# Designing a nanobody against RsfS

Target, bacterial ribosomal silencing factor RsfS: MEGAILARRIVDLLADRQAEDILLLDIGKVTLFADYFVIASAETTRQMRALCDALDSELAKDGITPYGREGEPDSGWILLDLGDVIVHIFAPDERNFYDLEGLYRAATPVVRIQ

Starting binder, a 124-residue nanobody: QVQLQESGGGLVQPGGSLRLSCAASGRLFSLFAMGWFRQAPGKGREFVASINPSGSRIDYTDSVKGRFTISRDNAKNTMYLQMNNLKPEDTATYYCARLRGGRRYYREEDVDHWGQGTQVTVSS

Predicted structure:
């Protein structure tokens, strides 16, 4: 599946599951390790876990096996490595701490859903 | 598999300087908070310094403020600890650490990957 298509499907899934402040960044010209970030906030550990479960289920339907997964819902940051697409689900305080949007401010925002 | 390898330790006189490096494997280095811990003989590992992915948030334990500087080069997958005005109490094994979560001061339980350590000895 093309990275742009996969990234947009993930944005739609997160929006349908009421994740907050969803941002799709085109990072391919500012880094060599991926083409897109999908960044979203979850207000509670329960919501973060539910989003992760929904992502796992959707990816399984498409036969997509993640390259890796980092973090846990109680740590406030989940990273799902899909190769060309990297998904970040943050608790709000952790999103501010990591400041990936600031680190990659040269990247092009493709989608923003509040 | 993330692997962390420290270098740059050694024997130095009081008032001297050393620069520690931590080389990390893995393509996602730039996305993680990193830190340094140290362990003096007969003691537990204690937090020394931490740095968030962009370098915009940096914290030090009080005893090293003004003497140590943590930095990172994400293009090289490397973190550094510049240690100036070294004192005998800085003698320890220094460990590179990849950190989980956002904290002001990290504990051993907040580390998901450790390096093997590099010895720093400050003595006359």
């Amino acid at each position: 599946m093309e990275g742009a298509i996969l990234a947009r499907r993930i944005v739609d899934l997160l929006a349908d599951r009421q994740a907050e402040d969803i941002l799709l960044l085109d990072i391919g010209k500012v880094t060599l390790f991926a083409d897109y970030f999908v960044i979203a906030s979850a207000e509670t550990t329960r919501q973060m876990r539910a989003l992760c479960d929904a992502l796992d289920s959707e990816l399984a339907k498409d036969g997509i096996t993640p390259y890796g997964r980092e973090g846990e819902p109680d740590s406030g940051w989940i990273l799902l490595d899909l190769g060309d697409v990297i998904v970040h689900i943050f608790a709000p305080d952790e999103r501010n701490f990591y400041d990936l949007e600031g680190l990659y401010r040269a990247a092009t925002p493709v989608v923003r859903i509040q | 598999q993330v692997q962390l390898q420290e270098s740059g330790g050694g024997l130095v006189q009081p008032g001297g300087s050393l620069r520690l490096s931590c080389a990390a494997s893995g393509r996602l280095f730039s996305l993680f908070a990193m830190g340094w811990f140290r362990q003096a003989p007969g003691k537990g590992r204690e937090f020394v310094a931490s740095i968030n992915p962009s370098g915009s948030r940096i914290d030090y334990t009080d005893s090293v403020k003004g003497r140590f500087t943590i930095s990172r080069d994400n293009a090289k997958n490397t973190m550094y600890l510049q240690m100036n005005n070294l004192k005998p109490e800085d003698t320890a094994t220094y460990y590179c650490a990849r950190l989980r979560g956002g904290r002001r001061y990290y504990r051993e339980e907040d580390v998901d990957h450790w390096g093997q350590g590099t010895q720093v000895t400050v003595s006359s």

The target site combines a hydrophobic patch (Phe33, Phe37, Trp77, Leu79), the acidic Glu70 and Asp81, and a largely helical stretch including Phe97, Tyr98, Leu100 and Leu103. The binder's CDR1 loop covers the patch, while CDR2 and CDR3 reach the helical stretch.

All structures and outcomes here are computed, not measured. Numbering runs sequentially along each chain, without an antibody scheme. Each design edits the template, meaning the best binder so far.

## Design 1

Q: Binder Leu28 rests against target Phe33, Leu79 and Asp81. Would p.Leu28Arg hurt binding?

A: Yes, it is predicted to hurt badly. The model cannot place the binder reliably. Despite the nearby aspartate, burying a charge among hydrophobic side chains is probably costly.

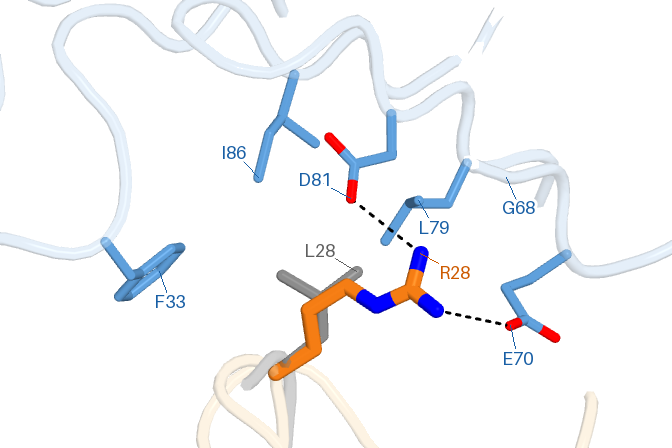
The edit p.Leu28Arg near target Phe33, Leu79 and Asp81, with the old side chain gray, the new one orange and target residues blue. Throughout, dashed lines are the polar contacts of just the one model drawn; the text follows the consensus of the predictions, so the two can differ.

## Design 2

Q: Binder Ser54 sits against target Leu103. Suppose we swap in p.Ser54Asp. Is that an upgrade?

A: No, a predicted downgrade. Aspartate only grazes Leu103, and binder CDR1 loses contacts with target Trp77, Leu79 and Tyr104. A negative charge may be unwelcome beside a leucine and near target Asp99.

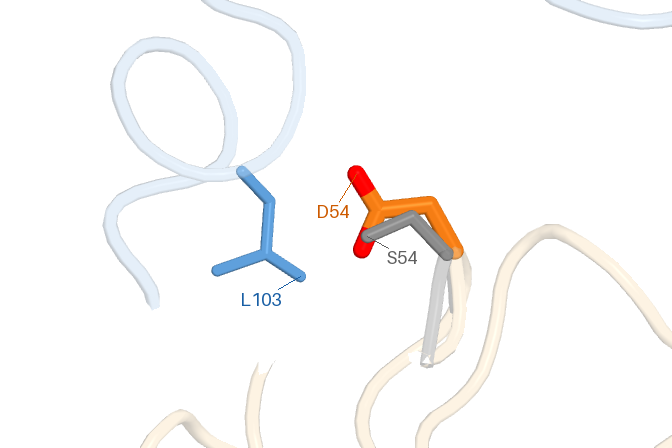
The edit p.Ser54Asp beside target Leu103, with the old binder overlaid on the new pose.

## Design 3

Q: Binder Ser30 hydrogen-bonds to target Tyr104. Does p.Ser30Ala enhance affinity over the template?

A: Yes, predicted affinity is enhanced, and this becomes the template. Alanine gives up the bond and only brushes target Phe33, Leu103 and Tyr104. In such nonpolar surroundings, the hydroxyl may not repay the cost of shedding water.

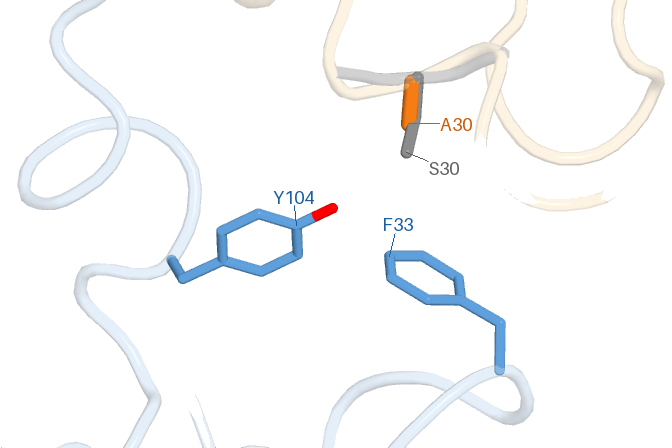
The edit p.Ser30Ala beside target Phe33 and Tyr104.

## Design 4

Q: Binder Gly102 lightly touches target Ser75, Glu94, Phe97 and Tyr98. Say we introduce p.Gly102Phe. Gain, loss or no real change?

A: A large predicted loss. The ring lies against Glu94 and Phe97, and binder Leu31 picks up target His88. Added contact does not explain a loss, but the bulky ring may disturb how the loop sits.

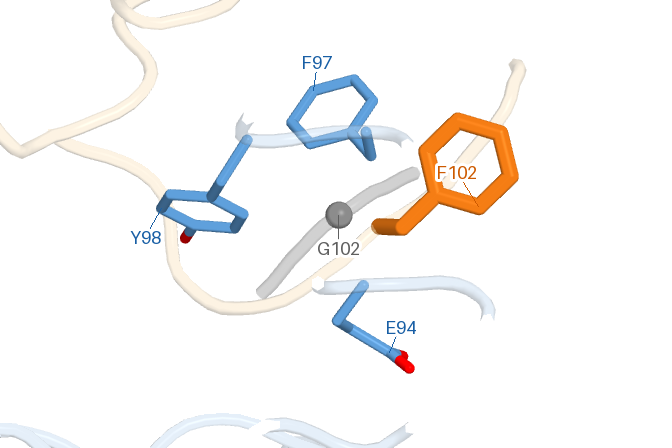
The edit p.Gly102Phe beside target Glu94, Phe97 and Tyr98.

## Design 5

Q: With p.Gly102Ala at that same lightly touching glycine, would the binder hold on more firmly?

A: Yes, more firmly in the model, and the template takes this edit. Alanine also meets target Glu94 and Phe97. A single methyl group probably fills the gap without crowding, and may stiffen the loop.

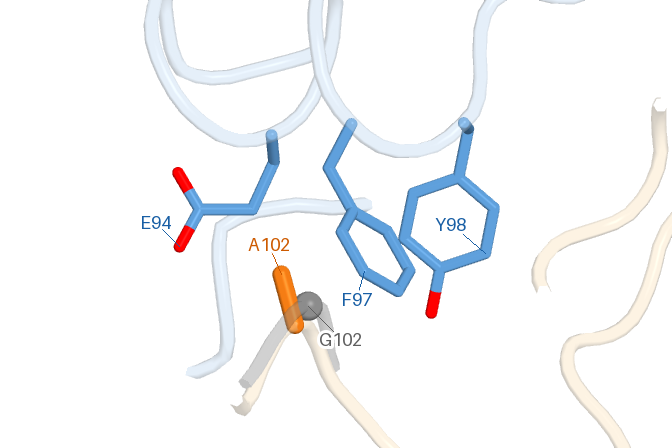
The edit p.Gly102Ala beside target Glu94, Phe97 and Tyr98.

## Design 6

Q: Binder Ala30 skims target Leu103 and Tyr104. Does p.Ala30Trp affect binding?

A: It seems to: predicted binding weakens sharply. Tryptophan presses against target Phe33, Phe37 and Tyr104, but binder Leu31 loses Phe33 and binder Pro53 loses target Leu100. The large ring likely pushes its neighbours out of place.

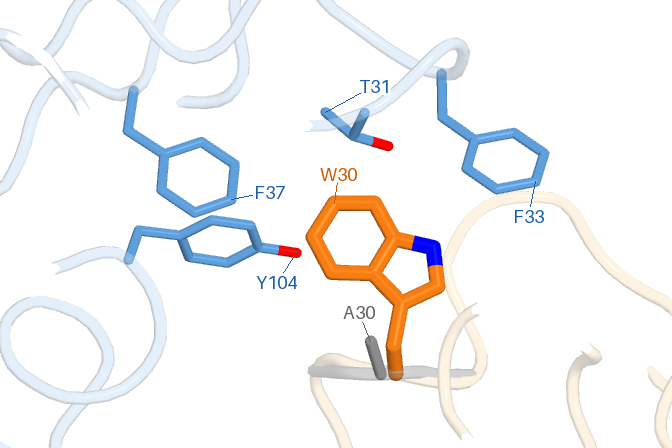
The edit p.Ala30Trp among target Phe33, Phe37 and Tyr104.

## Design 7

Q: Binder Ser56 has slight contact with target Asp99. Would p.Ser56Ile hurt binding?

A: Yes, it is expected to hurt. Isoleucine finds no lasting contact with the target. A small polar residue probably makes a better neighbour for the carboxylate.

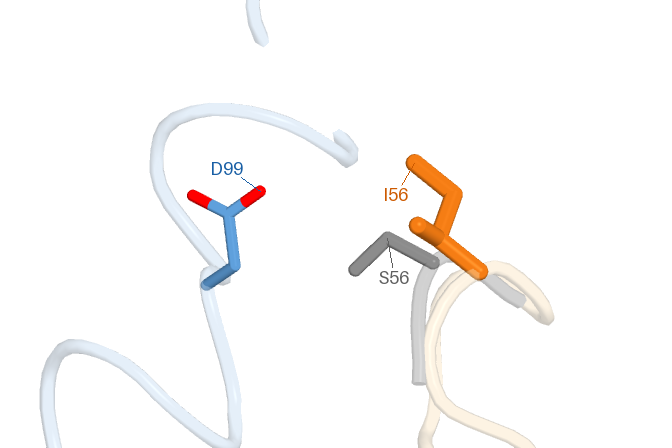
The edit p.Ser56Ile near target Asp99.

## Design 8

Q: Binder Ala102 nestles against target Glu94 and Phe97. Would p.Ala102Ile be an upgrade?

A: No, a steep predicted downgrade. Isoleucine additionally reaches target Asp93, but binder Gly101 loses its backbone hydrogen bond to target Tyr98, and binder Pro53 loses target Leu100. As with phenylalanine, the side chain seems too large.

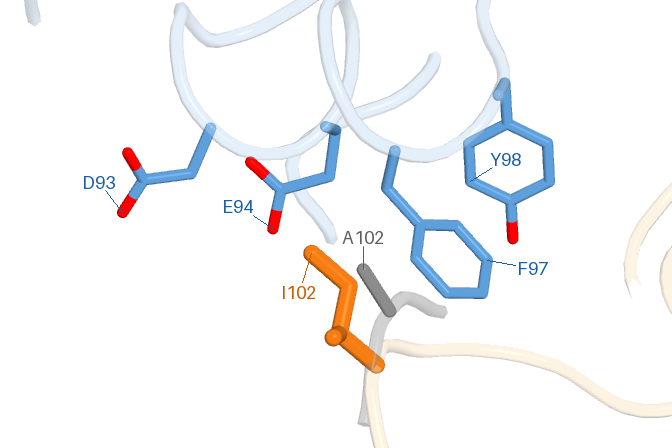
The edit p.Ala102Ile beside target Asp93, Glu94, Phe97 and Tyr98.

## Design 9

Q: Binder Leu31 contacts target Phe33, Phe37, Trp77, Leu79, Leu100 and Tyr104. Does p.Leu31Val enhance affinity?

A: Yes, computed affinity rises, giving a new template. Valine keeps Phe37, Trp77 and Leu100, drops the others and adds target His88. In CDR2, binder Ser54 now touches target Asp99, and binder Ser56 hydrogen-bonds to it. The shorter side chain may let the whole binder settle more snugly.

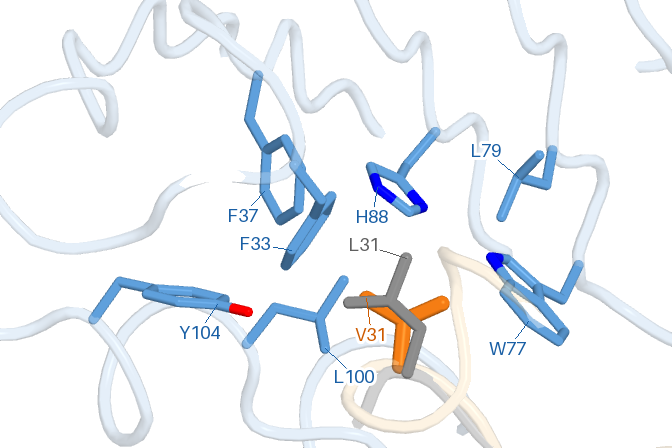
The edit p.Leu31Val among target Phe37, Trp77, His88 and Leu100.

## Design 10

Q: The backbone of binder Gly101 hydrogen-bonds to target Tyr98, while binder Gly55 and Tyr105 make no consistent target contact. Say we combine p.Gly55Ala, p.Gly101Val and p.Tyr105Val. Gain, loss or no real change?

A: A predicted gain, and all three enter the template. Val101 lacks that bond and only grazes target Ser75 and Tyr98, while binder Ala102 now leans on Tyr98. Ala55 and Val105 stay clear of the target. Replacing glycines may steady the loops, but no single edit can be credited.

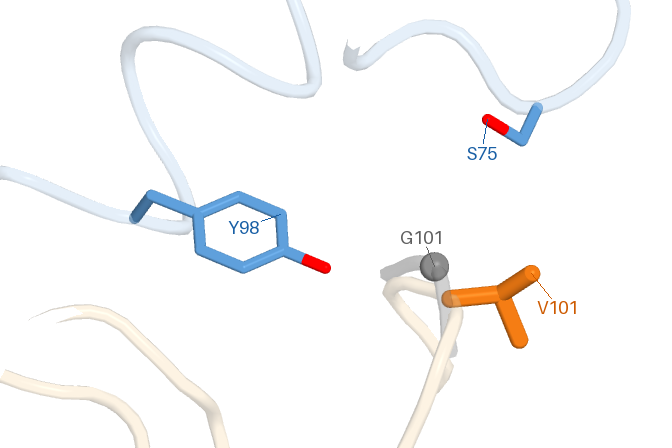
The edit p.Gly101Val near target Ser75 and Tyr98.

## Design 11

Q: Binder Arg27 forms a salt bridge with target Asp81 and hydrogen-bonds to the backbone of target Phe33 and Gly83. Binder Ser54 hydrogen-bonds to target Asp99 and touches Leu103, and binder Arg57 lies on target Phe97. With p.Arg27Lys, p.Ser54Met and p.Arg57Phe, would the binder hold on more firmly?

A: No, far less firmly in the model. Lys27 keeps the salt bridge but not the backbone bonds. Met54 touches target Asp99, Gly102 and Leu103, and Phe57 stays on Phe97. Neither Met54 nor binder Ser56 hydrogen-bonds to Asp99. Lost polar contacts plausibly matter, though the edits cannot be separated.

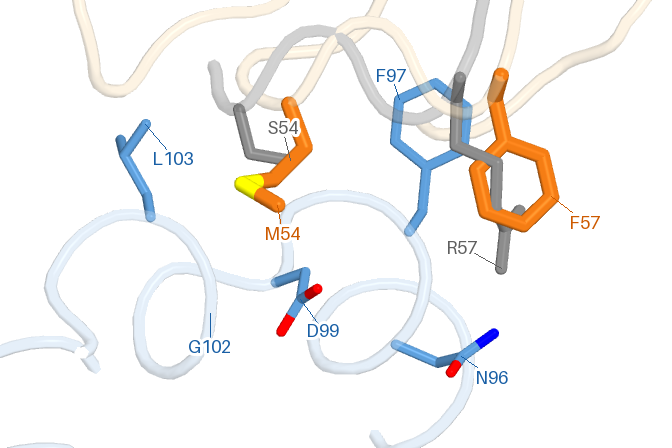
The edits p.Ser54Met and p.Arg57Phe near target Phe97, Asp99, Gly102 and Leu103.

## Design 12

Q: Binder Val31 sits among target Phe37, Trp77, His88 and Leu100. Does p.Val31Ile affect binding?

A: It seems to: modelled binding weakens greatly. Isoleucine trades His88 for target Leu79 and Tyr104, echoing leucine, and binder Ser54 and Ser56 lose target Asp99. One extra carbon may be enough to shift the binder and pull CDR2 away.

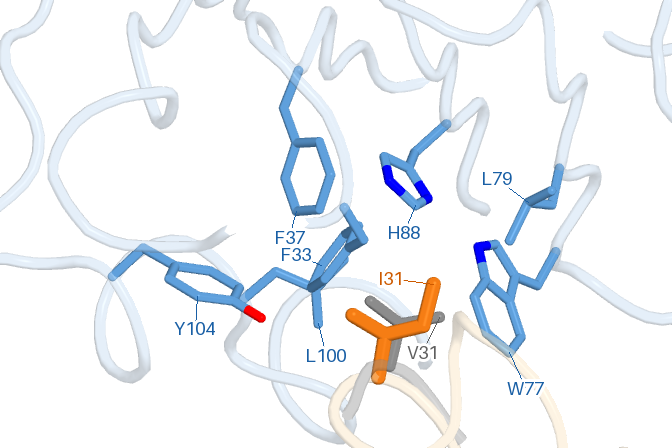
The edit p.Val31Ile among target Phe37, Trp77, Leu79, His88, Leu100 and Tyr104.

## Design 13

Q: Binder Asn52 rests on target Phe97 and hydrogen-bonds to its backbone, while binder Ser54 and Ser56 bond to target Asp99. Would p.Asn52Ser, p.Ser54Ile and p.Ser56Ile together hurt binding?

A: Yes, they are predicted to hurt severely. No dependable binding pose emerges. Isoleucine side chains cannot hydrogen-bond, and serine may be too short to replace asparagine. Only p.Ser56Ile has been tested alone, on an earlier template, where it is also unfavorable.

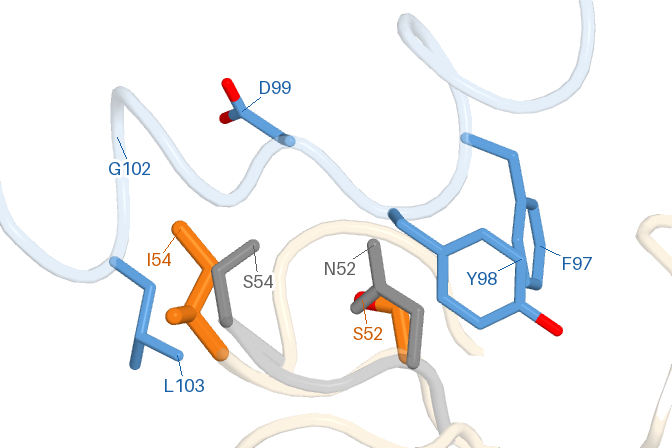
The edits p.Ser54Ile and p.Asn52Ser near target Phe97, Asp99 and Leu103.

## Design 14

Q: Binder Arg27 engages target Phe33, Asp81 and Gly83, binder Asn52 bonds to target Phe97, and binder Ala102 touches target Phe97 and Tyr98. Would p.Arg27Gly, p.Asn52Leu and p.Ala102Leu make an upgrade?

A: No, a major predicted downgrade, with the binder's placement uncertain. Two polar anchors disappear and bulk returns to position 102. Any of these could be responsible.

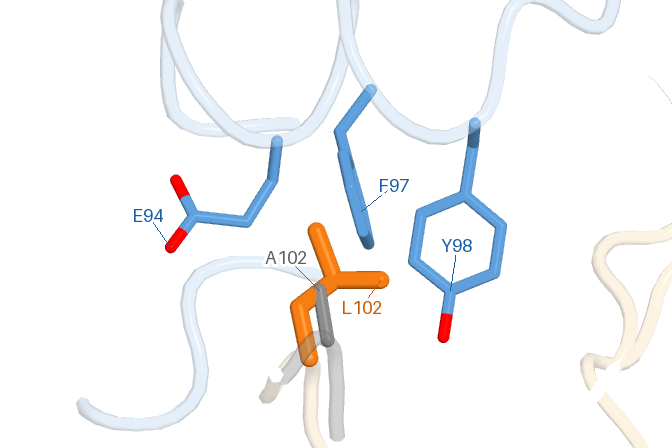
The edit p.Ala102Leu near target Glu94, Phe97 and Tyr98.

## Design 15

Q: Binder Val31 contacts target Phe37, Trp77, His88 and Leu100. Does p.Val31Glu enhance affinity?

A: No, predicted affinity is greatly diminished. Glutamate hydrogen-bonds to target Tyr104 but loses Trp77. Binder Ser54 and Ser56 let go of target Asp99, and binder Ala102 of target Tyr98. One new bond probably cannot pay for a longer, charged side chain in this hydrophobic pocket.

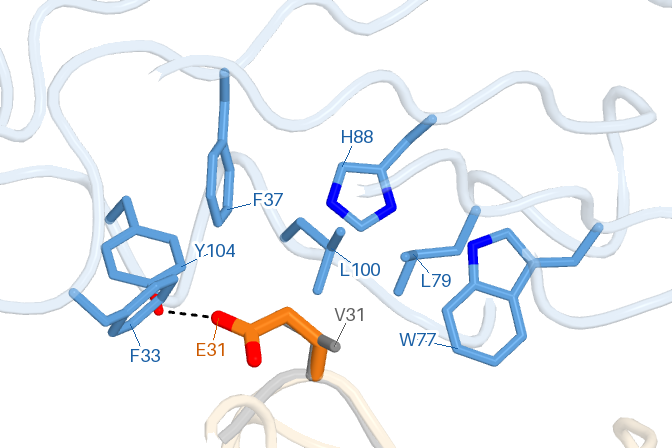
The edit p.Val31Glu among target Phe37, Trp77, His88, Leu100 and Tyr104.

## Design 16

Q: Binder Arg27 bonds to target Phe33, Asp81 and Gly83. Binder Val101 brushes target Ser75 and Tyr98, and binder Arg103 brushes target Phe97. Say we combine p.Arg27Val, p.Val101Ile and p.Arg103Leu. Gain, loss or no real change?

A: A large predicted loss, with no trustworthy pose. Removing Arg27's bonds is a plausible cause, but the CDR3 edits may contribute too.

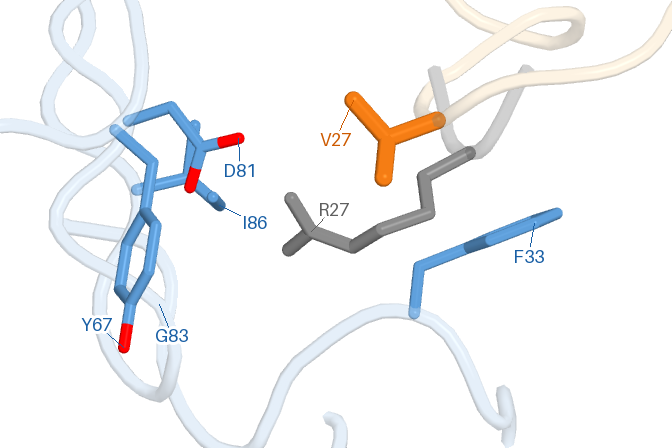
The edit p.Arg27Val near target Phe33, Asp81 and Gly83.

## The best design

Design 10 is the best overall, carrying p.Ser30Ala, p.Leu31Val, p.Gly55Ala, p.Gly101Val, p.Gly102Ala and p.Tyr105Val. It is predicted to bind far better than the starting binder, and its interface is modelled with confidence.

Final sequence: QVQLQESGGGLVQPGGSLRLSCAASGRLFAVFAMGWFRQAPGKGREFVASINPSASRIDYTDSVKGRFTISRDNAKNTMYLQMNNLKPEDTATYYCARLRVARRVYREEDVDHWGQGTQVTVSS

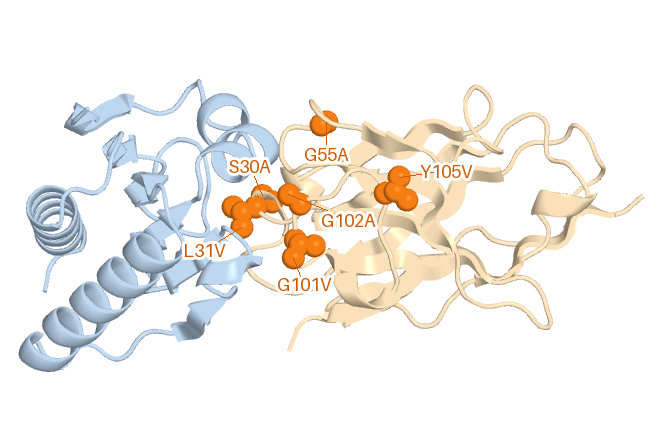
The final complex, with the target pale blue, the binder pale orange and side chains that differ from the start as orange spheres.

## What this target wants

On the target's hydrophobic patch, the predictions favor a close, nonpolar fit: binder Leu28 against Phe33 and Leu79, and binder Val31 among Phe37, Trp77, His88 and Leu100. Alanine is preferred at binder positions 30 and 102. Binder Phe32, Ala33, Pro53 and Arg57 add packing, and binder Arg98 pairs with target Glu70, though none of these is tested alone.

Around this core, the predictions favor keeping the polar contacts: binder Arg27 with target Asp81 and nearby backbone, binder Asn52 with the target Phe97 backbone, and binder Ser54 and Ser56 with target Asp99. The case for Arg27 and Asn52 rests only on combined edits.

The predictions argue against charge at binder positions 28 and 31, aspartate at 54, isoleucine at 56, bulk at 30 and 102, and side chains larger than valine at 31. Extra contact at one position appears to be a poor trade when it unseats the rest of the interface.